The target was dynein light chain from Cafeteria roenbergensis.

Target sequence: MSDTKRVRIGTAVVNISTMSPAMARQAVDLATKAVRNEFTEKEMAAAIKAGMKELHPADTWHCFVGRKFSCYVSYEDGKFIYFYLGQMGVVVFAS

Starting binder sequence: GKIKIIDQDANNSDLAVKYYRQRILNIIRKIRKFMKKNKLKDKEVDKKLDKYEKIAKKSTDEKKLEKLLEKVEELVEEVRALVAAQ

The two are predicted to dock like this:
């Protein structure tokens, strides 16, 4: 497996991002806080979604947190990110 | 845009073990912090936390760790109920 092309934002390893650097950092920072503060992945996802809504109130936000998930989604251009915090996957997007 | 996400590493046992261990230990730390913040002292909860922490640090068995995560999440709810009752 290649290890020379990894993209990082803080401790997050970015898999896919269509976000501006500023928006991507907002998503990662919200996720880092949620993972620190919330007990369950459901609670983490809710906190991240709420944080993105507060920062970008004109958009409708969605968030997945965990492992062993599959999804097929439509997203608004420039407003999708998928990254890992450790072994925990996080998807954030607007639609 | 449209995008399909499949967790390509979902069946990788070494990564699953790391995931479960990280989740378990982080929840245990949060339970202890939550108990301290809410001034909850409970010997039986402390015993469970110590036991689960030792298992999480030592085990390399994915299935055992998955079941342990379930127990730790149940303990979260038990602790929340204890705090609500005091």
């Amino acid at each position: 497996m290649s290890d020379t092309k990894r993209v990082r934002i803080g401790t997050a390893v970015v898999n896919i991002s269509t976000m501006s650097p500023a928006m991507a950092r907002q998503a990662v920072d919200l996720a880092t806080k949620a993972v620190r503060n919330e007990f369950t992945e459901k609670e983490m996802a809710a906190a991240i979604k709420a944080g993105m809504k507060e920062l970008h109130p004109a958009d409708t936000w969605h968030c997945f947190v965990g492992r062993k998930f599959s999804c097929y989604v439509s997203y608004e251009d420039g407003k999708f990110i998928y990254f890992y915090l450790g072994q925990m996957g996080v998807v954030v997007f607007a639609s | 845009g449209k995008i399909k996400i499949i967790d390509q590493d979902a069946n990788n046992s070494d990564l699953a073990v790391k995931y479960y261990r990280q989740r378990i230990l982080n929840i245990i730390r949060k339970i202890r912090k939550f108990m301290k913040k809410n001034k909850l002292k409970d010997k039986e909860v402390d015993k469970k936390l110590d036991k689960y922490e030792k298992i999480a640090k030592k085990s390399t068995d994915e299935k055992k760790l998955e079941k342990l995560l379930e127990k730790v999440e149940e303990l979260v709810e038990e602790v929340r109920a204890l705090v609500a009752a005091q």

All structures and binding outcomes described here were predicted by computation, and none was measured in a laboratory.

Trial 1 changed Leu15 to Met and Tyr19 to Phe in the binder's first helix, and the pair underperformed the starting design in silico. Position 15 only grazed target Gln87 with either side chain. Phe19 lay against target Gly66, Arg67, Gln87 and Met88 but lacked the hydroxyl that had hydrogen-bonded to target Glu41. That loss was a plausible cause, although the substitutions were not separated and the binder's loop also lost hydrogen bonds.

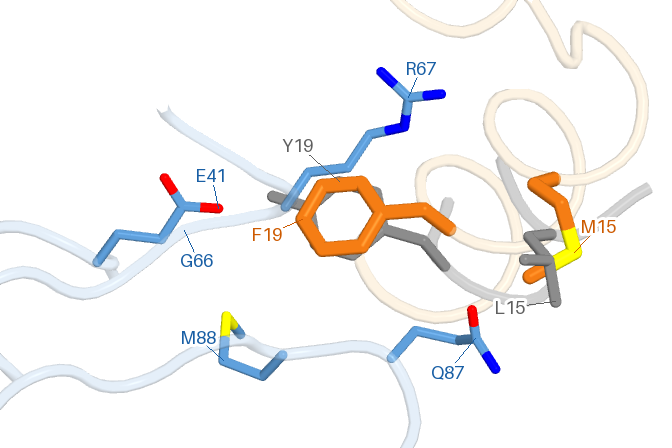
Leu15 to Met and Tyr19 to Phe, with old side chains in gray, new ones in orange, and target Glu41, Gly66, Arg67, Gln87 and Met88 in blue. Each close-up shows one of several predicted models, with close polar atoms joined by dashes; the text goes by what most predictions agree on, which may be fewer bonds.

Trial 2 combined Ala10 to His in the loop with Arg80 to Glu in the third helix, and predicted binding was weaker. His10 added contacts with target Arg67 and Tyr84, while neighboring loop residues lost hydrogen bonds. Arg80 had rested on target Phe39 and formed a salt bridge with target Glu43. Glutamate gave up both and put like charges together, which probably contributed.

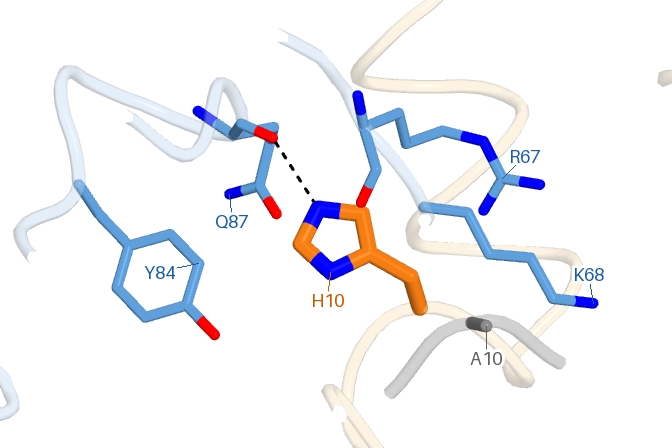
Ala10 to His, beside target Arg67, Lys68, Tyr84 and Gln87.

In trial 3, Gly1 to Gln in the binder's strand and Lys30 to Phe in the first helix made predicted binding far weaker. Gln1 kept the backbone pairing with target Tyr75 and added packing. Phe30 stayed in contact with the target but could not replace lysine's hydrogen bonds to the backbone of target Val35 and Glu38, making it the likelier culprit.

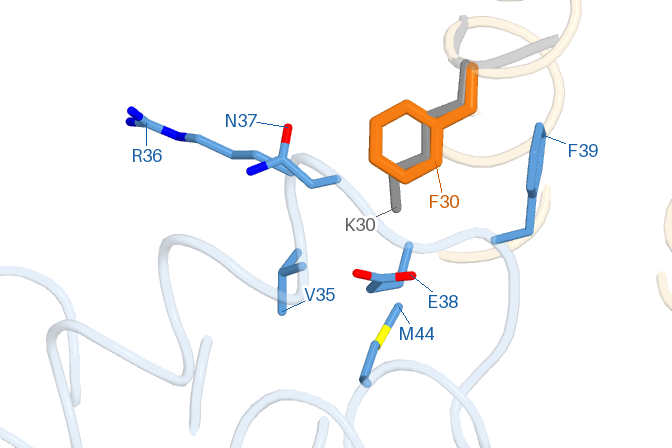
Lys30 to Phe, with target Val35 through Phe39 and Met44.

Trial 4, Asp7 to Pro in the loop, outperformed the starting design in silico. Aspartate had hydrogen-bonded to the backbone of target Lys68, whereas proline nestled against target Lys68, Phe69 and Ser70. Next door, binder Gln8 gained packing and a backbone hydrogen bond with target Tyr84. The rigid ring may have both filled the surface and steadied the loop. This variant became the working design.

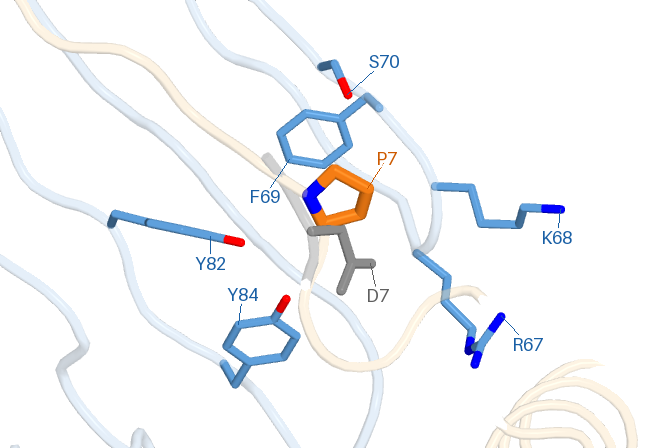
Asp7 to Pro, among target residues including Lys68, Phe69, Ser70 and Tyr84.

With Tyr19 to Gln, trial 5 underperformed the working design in silico by a wide margin. Tyrosine had bonded to target Glu41 while leaning on target Arg67 and Gln87. The variant could not be placed reliably, so its contacts were unknown. Together with trial 1, the result suggested that both ring and hydroxyl were useful.

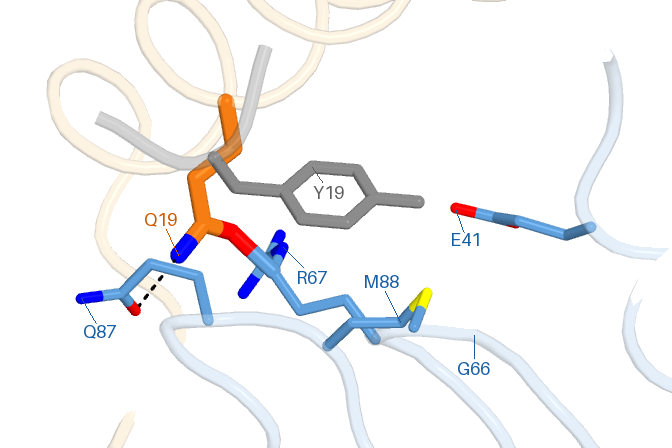
Tyr19 to Gln, with target Glu41, Gly66, Arg67, Gln87 and Met88.

Trial 6 changed Ala10 to Leu and left predicted binding about the same. Leucine lay against target Arg67 and Lys68, and binder Tyr20 gained a hydrogen bond to the latter, but binder positions 10 and 12 lost their backbone bonds to target Arg67. Gains and losses appeared to cancel, and alanine stayed.

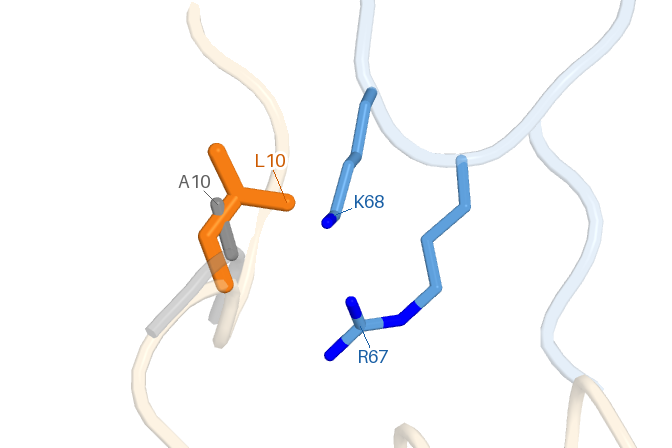
Ala10 to Leu, next to target Arg67 and Lys68.

Arg80 to Tyr, in trial 7, gave far weaker predicted binding. Tyrosine still met target Phe39 but had no charge to pair with target Glu43, and binder Ile31 and Phe34 lost their hold on Phe39. An aromatic contact apparently could not make up for the salt bridge and the surrounding packing.

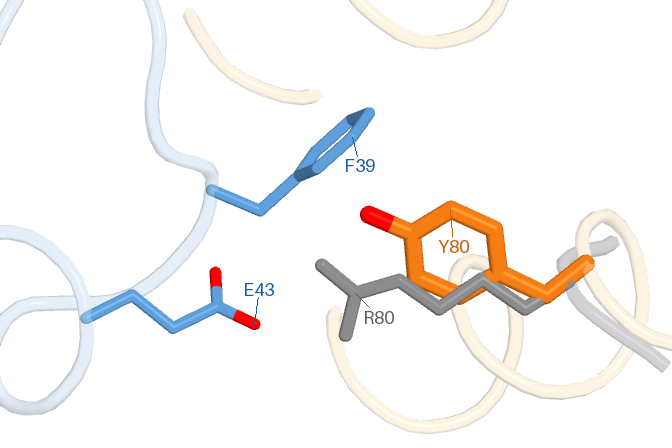
Arg80 to Tyr, with target Phe39 and Glu43.

Trial 8 changed Arg23 to Met in the first helix, and predicted binding was stronger. Arginine had formed a salt bridge with target Glu41 and a hydrogen bond to the backbone of target Phe39. Methionine only brushed those residues and target Met44 and Met88, so its own contacts did not explain the gain. Binder Tyr19, however, now packed against target Glu41 and Met88, and a smaller, nonpolar neighbor may have let it settle. Met23 joined Pro7 in the working design.

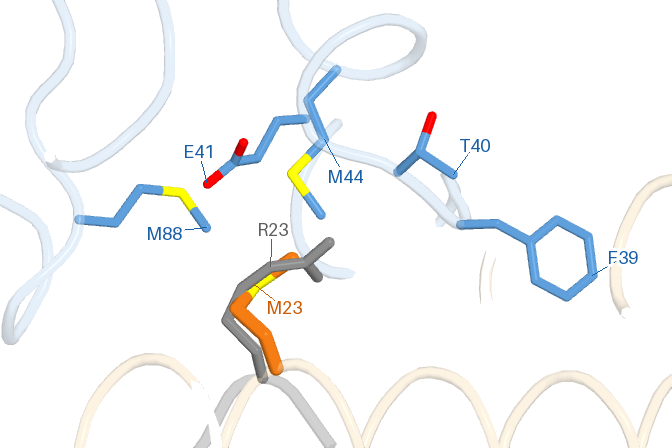
Arg23 to Met, near target Phe39, Thr40, Glu41, Met44 and Met88.

In trial 9, Gln8 to Glu in the loop matched the working design in silico and was not kept. Packing against target Tyr84 disappeared while the backbone hydrogen bond to it survived, suggesting that the side chain mattered little.

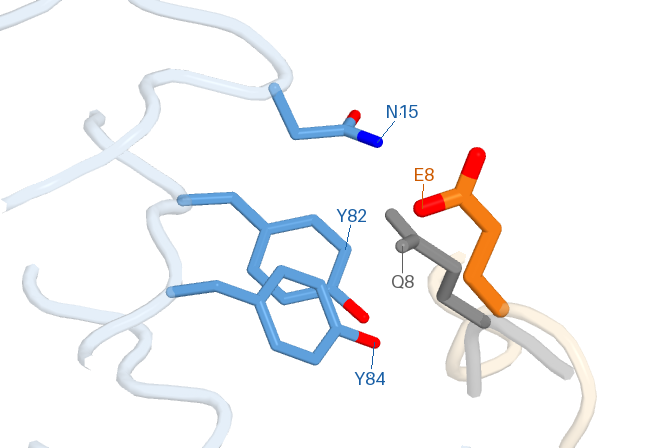
Gln8 to Glu, with target Asn15, Tyr82 and Tyr84.

Trial 10, Val76 to Ser in the third helix, underperformed badly in silico. Both residues touched target Phe39, but a small polar side chain was probably a poor partner for the ring that valine's methyl groups had covered. Binder Tyr19 also lost its packing against target Glu41.

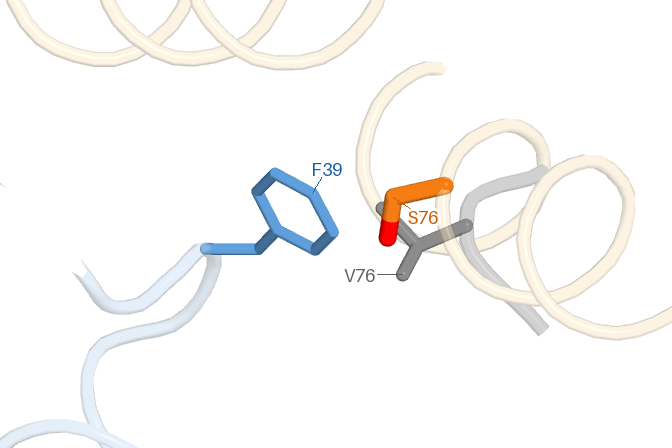
Val76 to Ser, beside target Phe39.

Trial 11 changed Leu15 to Phe, which weakened predicted binding. Leucine had only skimmed target Arg67 and Gln87, while phenylalanine pressed against both and reached target Tyr84. Other contacts appeared too, including a salt bridge from binder Glu62 to target Arg67. Yet binder Asp9 lost its backbone bond to that arginine, and Tyr19 its packing against target Glu41, so the bulk may have disturbed more valuable interactions.

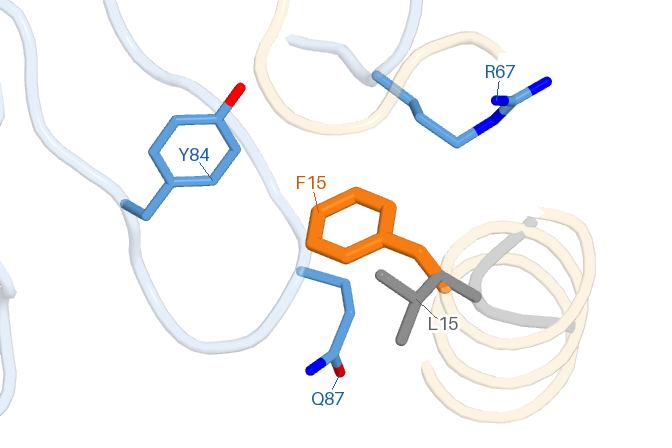
Leu15 to Phe, with target Arg67, Tyr84 and Gln87.

Trial 12 paired Gln8 to Glu with Arg80 to Lys, and predicted binding was essentially unchanged. Position 8 traded its contacts with target Tyr84 for a salt bridge to target Arg6. Lys80 preserved both the contact with target Phe39 and the salt bridge to target Glu43. Since Glu8 alone had been neutral, lysine seemed an adequate stand-in for arginine. Neither substitution was adopted.

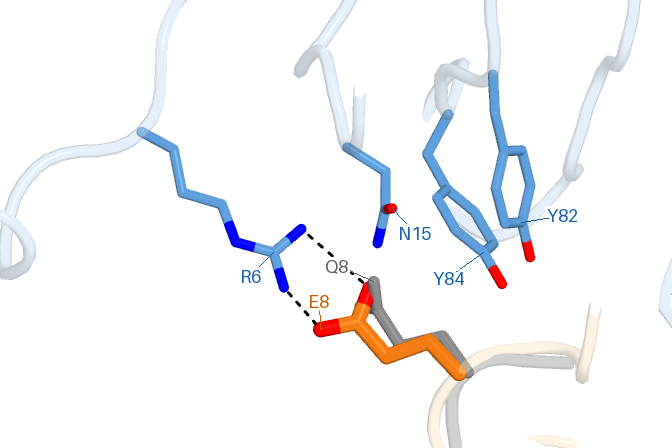
Gln8 to Glu, with target Arg6, Asn15, Tyr82 and Tyr84.

Leu15 to Lys, in trial 13, performed on a par with the working design in silico. Lysine rested against target Gln87, which leucine had only grazed, and nothing changed elsewhere. The position seemed to accept a flexible chain more readily than a ring. Leucine remained.

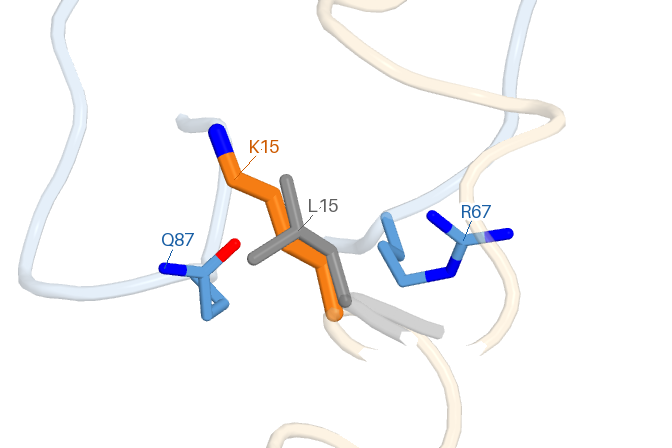
Leu15 to Lys, near target Arg67 and Gln87.

When trial 14 changed Arg80 to Leu, predicted binding became far weaker. Leucine scarcely reached target Phe39 and offered nothing to target Glu43. Every variant lacking a positive charge here had fared worse, which pointed to a need for a long, basic side chain.

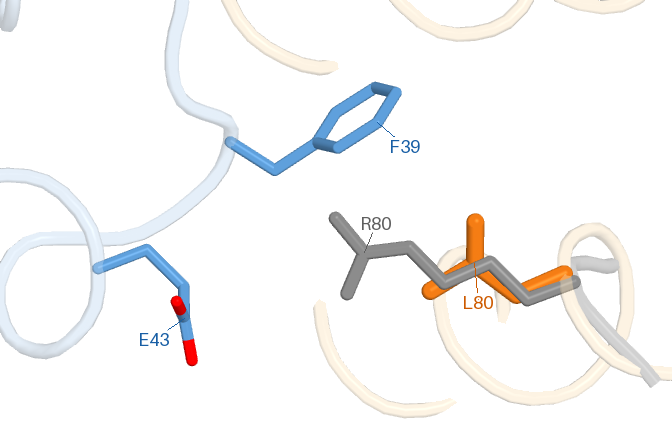
Arg80 to Leu, with target Phe39 and Glu43.

Trial 15 changed Ile5 to Val in the strand and Leu69 to Lys in the third helix, and the pair outperformed the working design in silico. Valine kept isoleucine's backbone pairing with target Cys71 and its packing among target Phe69, Cys71, Phe80, Tyr82 and Val91, while binder Ile6 gained a backbone hydrogen bond to target Tyr82. Leu69 had made no lasting contact, but Lys69 formed a salt bridge with target Glu41, the former partner of binder Arg23. The new charge pair, a better-seated strand or both could have been responsible. Both substitutions were carried forward.

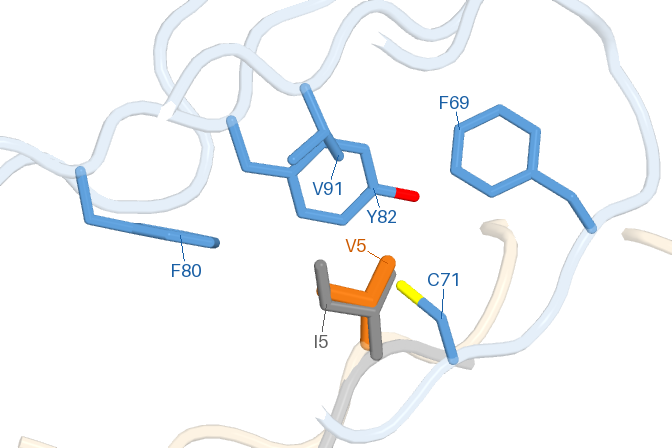
Ile5 to Val, among target Phe69, Cys71, Phe80, Tyr82 and Val91.

In trial 16, Lys30 to Arg underperformed in silico. The hydrogen bonds moved from the backbone of target Val35 and Glu38 to that of target Arg36 and Asn37. Binder Gln22 gained bonds to the target backbone, but Ile6 lost its bond to target Tyr82. Charge alone seemed insufficient, and lysine's compact amino group may have better fitted the carbonyls at the end of this target helix.

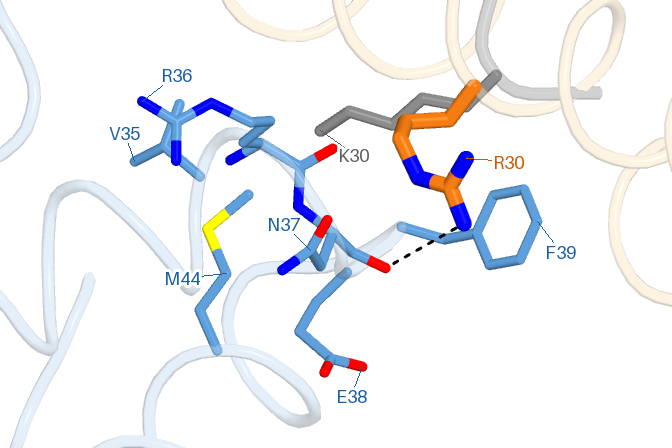
Lys30 to Arg, with target Val35 through Phe39 and Met44.

Trial 17, Ile3 to Val in the strand, made no appreciable difference to predicted binding. Valine no longer reached target Ile16 but kept the backbone pairing with target Val73 and the packing against target Tyr75 and Phe80, which apparently sufficed. Isoleucine was retained.

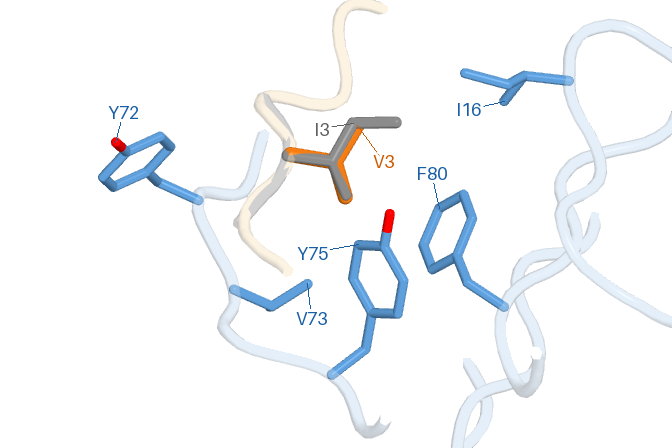
Ile3 to Val, beside target Ile16, Val73, Tyr75 and Phe80.

Trial 18 combined Ile6 to Gly with Gln8 to Glu in the loop, and predicted binding was weaker. Both positions kept only glancing contacts and lost their backbone bonds to target Tyr82 and Tyr84, respectively, while binder Pro7 slipped off target Phe69. Because Glu8 had been tolerated in an earlier design, a loop loosened by glycine was the likelier explanation, though Gly6 was never tested alone.

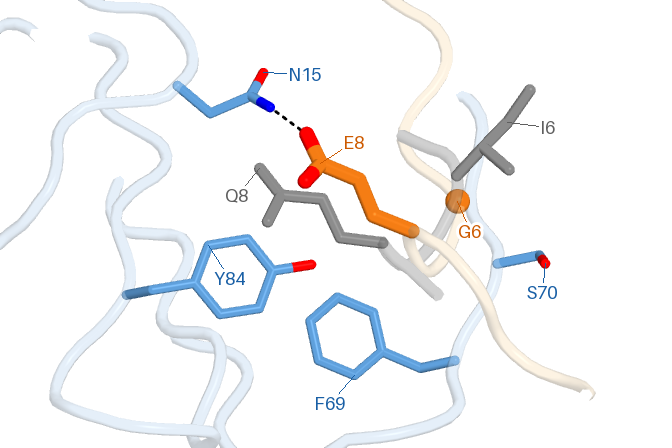
Ile6 to Gly and Gln8 to Glu, with target Asn15, Phe69, Ser70 and Tyr84.

The best design overall came from trial 15 and carried Ile5 to Val, Asp7 to Pro, Arg23 to Met and Leu69 to Lys. Its predicted binding was far stronger than the starting design's, and its interface was modelled with confidence.

Final binder sequence: GKIKVIPQDANNSDLAVKYYRQMILNIIRKIRKFMKKNKLKDKEVDKKLDKYEKIAKKSTDEKKLEKLKEKVEELVEEVRALVAAQ

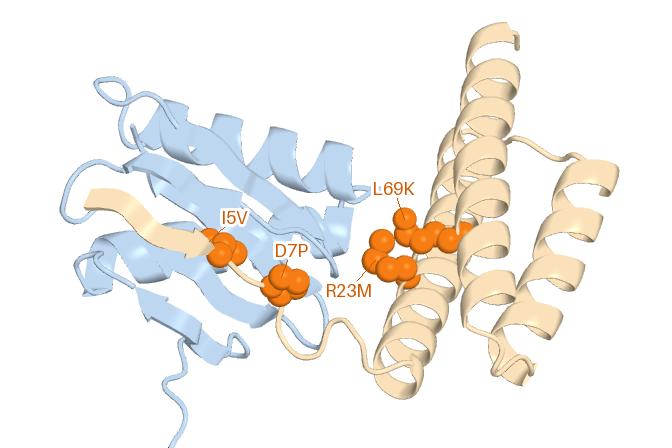
The whole final complex, with the target in pale blue, the binder in pale orange and the side chains that differ from the start as orange spheres.

The predictions favored a binder strand paired with the backbone of target Cys71, Val73 and Tyr75, with branched nonpolar side chains at positions 3 and 5, followed by a loop with proline at 7. On the binder's helices, they favored tyrosine at 19 to bond with target Glu41, methionine over arginine at 23, and lysine at 30 to meet the target backbone. Lysine at 69 also paired with target Glu41, though its benefit was seen only together with Val5. Target Phe39 was best served by nonpolar cover from binder Ile27, Ile31, Phe34 and Val76, with arginine or lysine at 80 reaching on to target Glu43. Binder positions 3, 8, 10 and 15 tolerated some variation without gain. The predictions argued against removing the positive charge at 80, replacing Tyr19 or Lys30, placing serine at 76 or a bulky ring at 15 and, less certainly, introducing glycine at 6.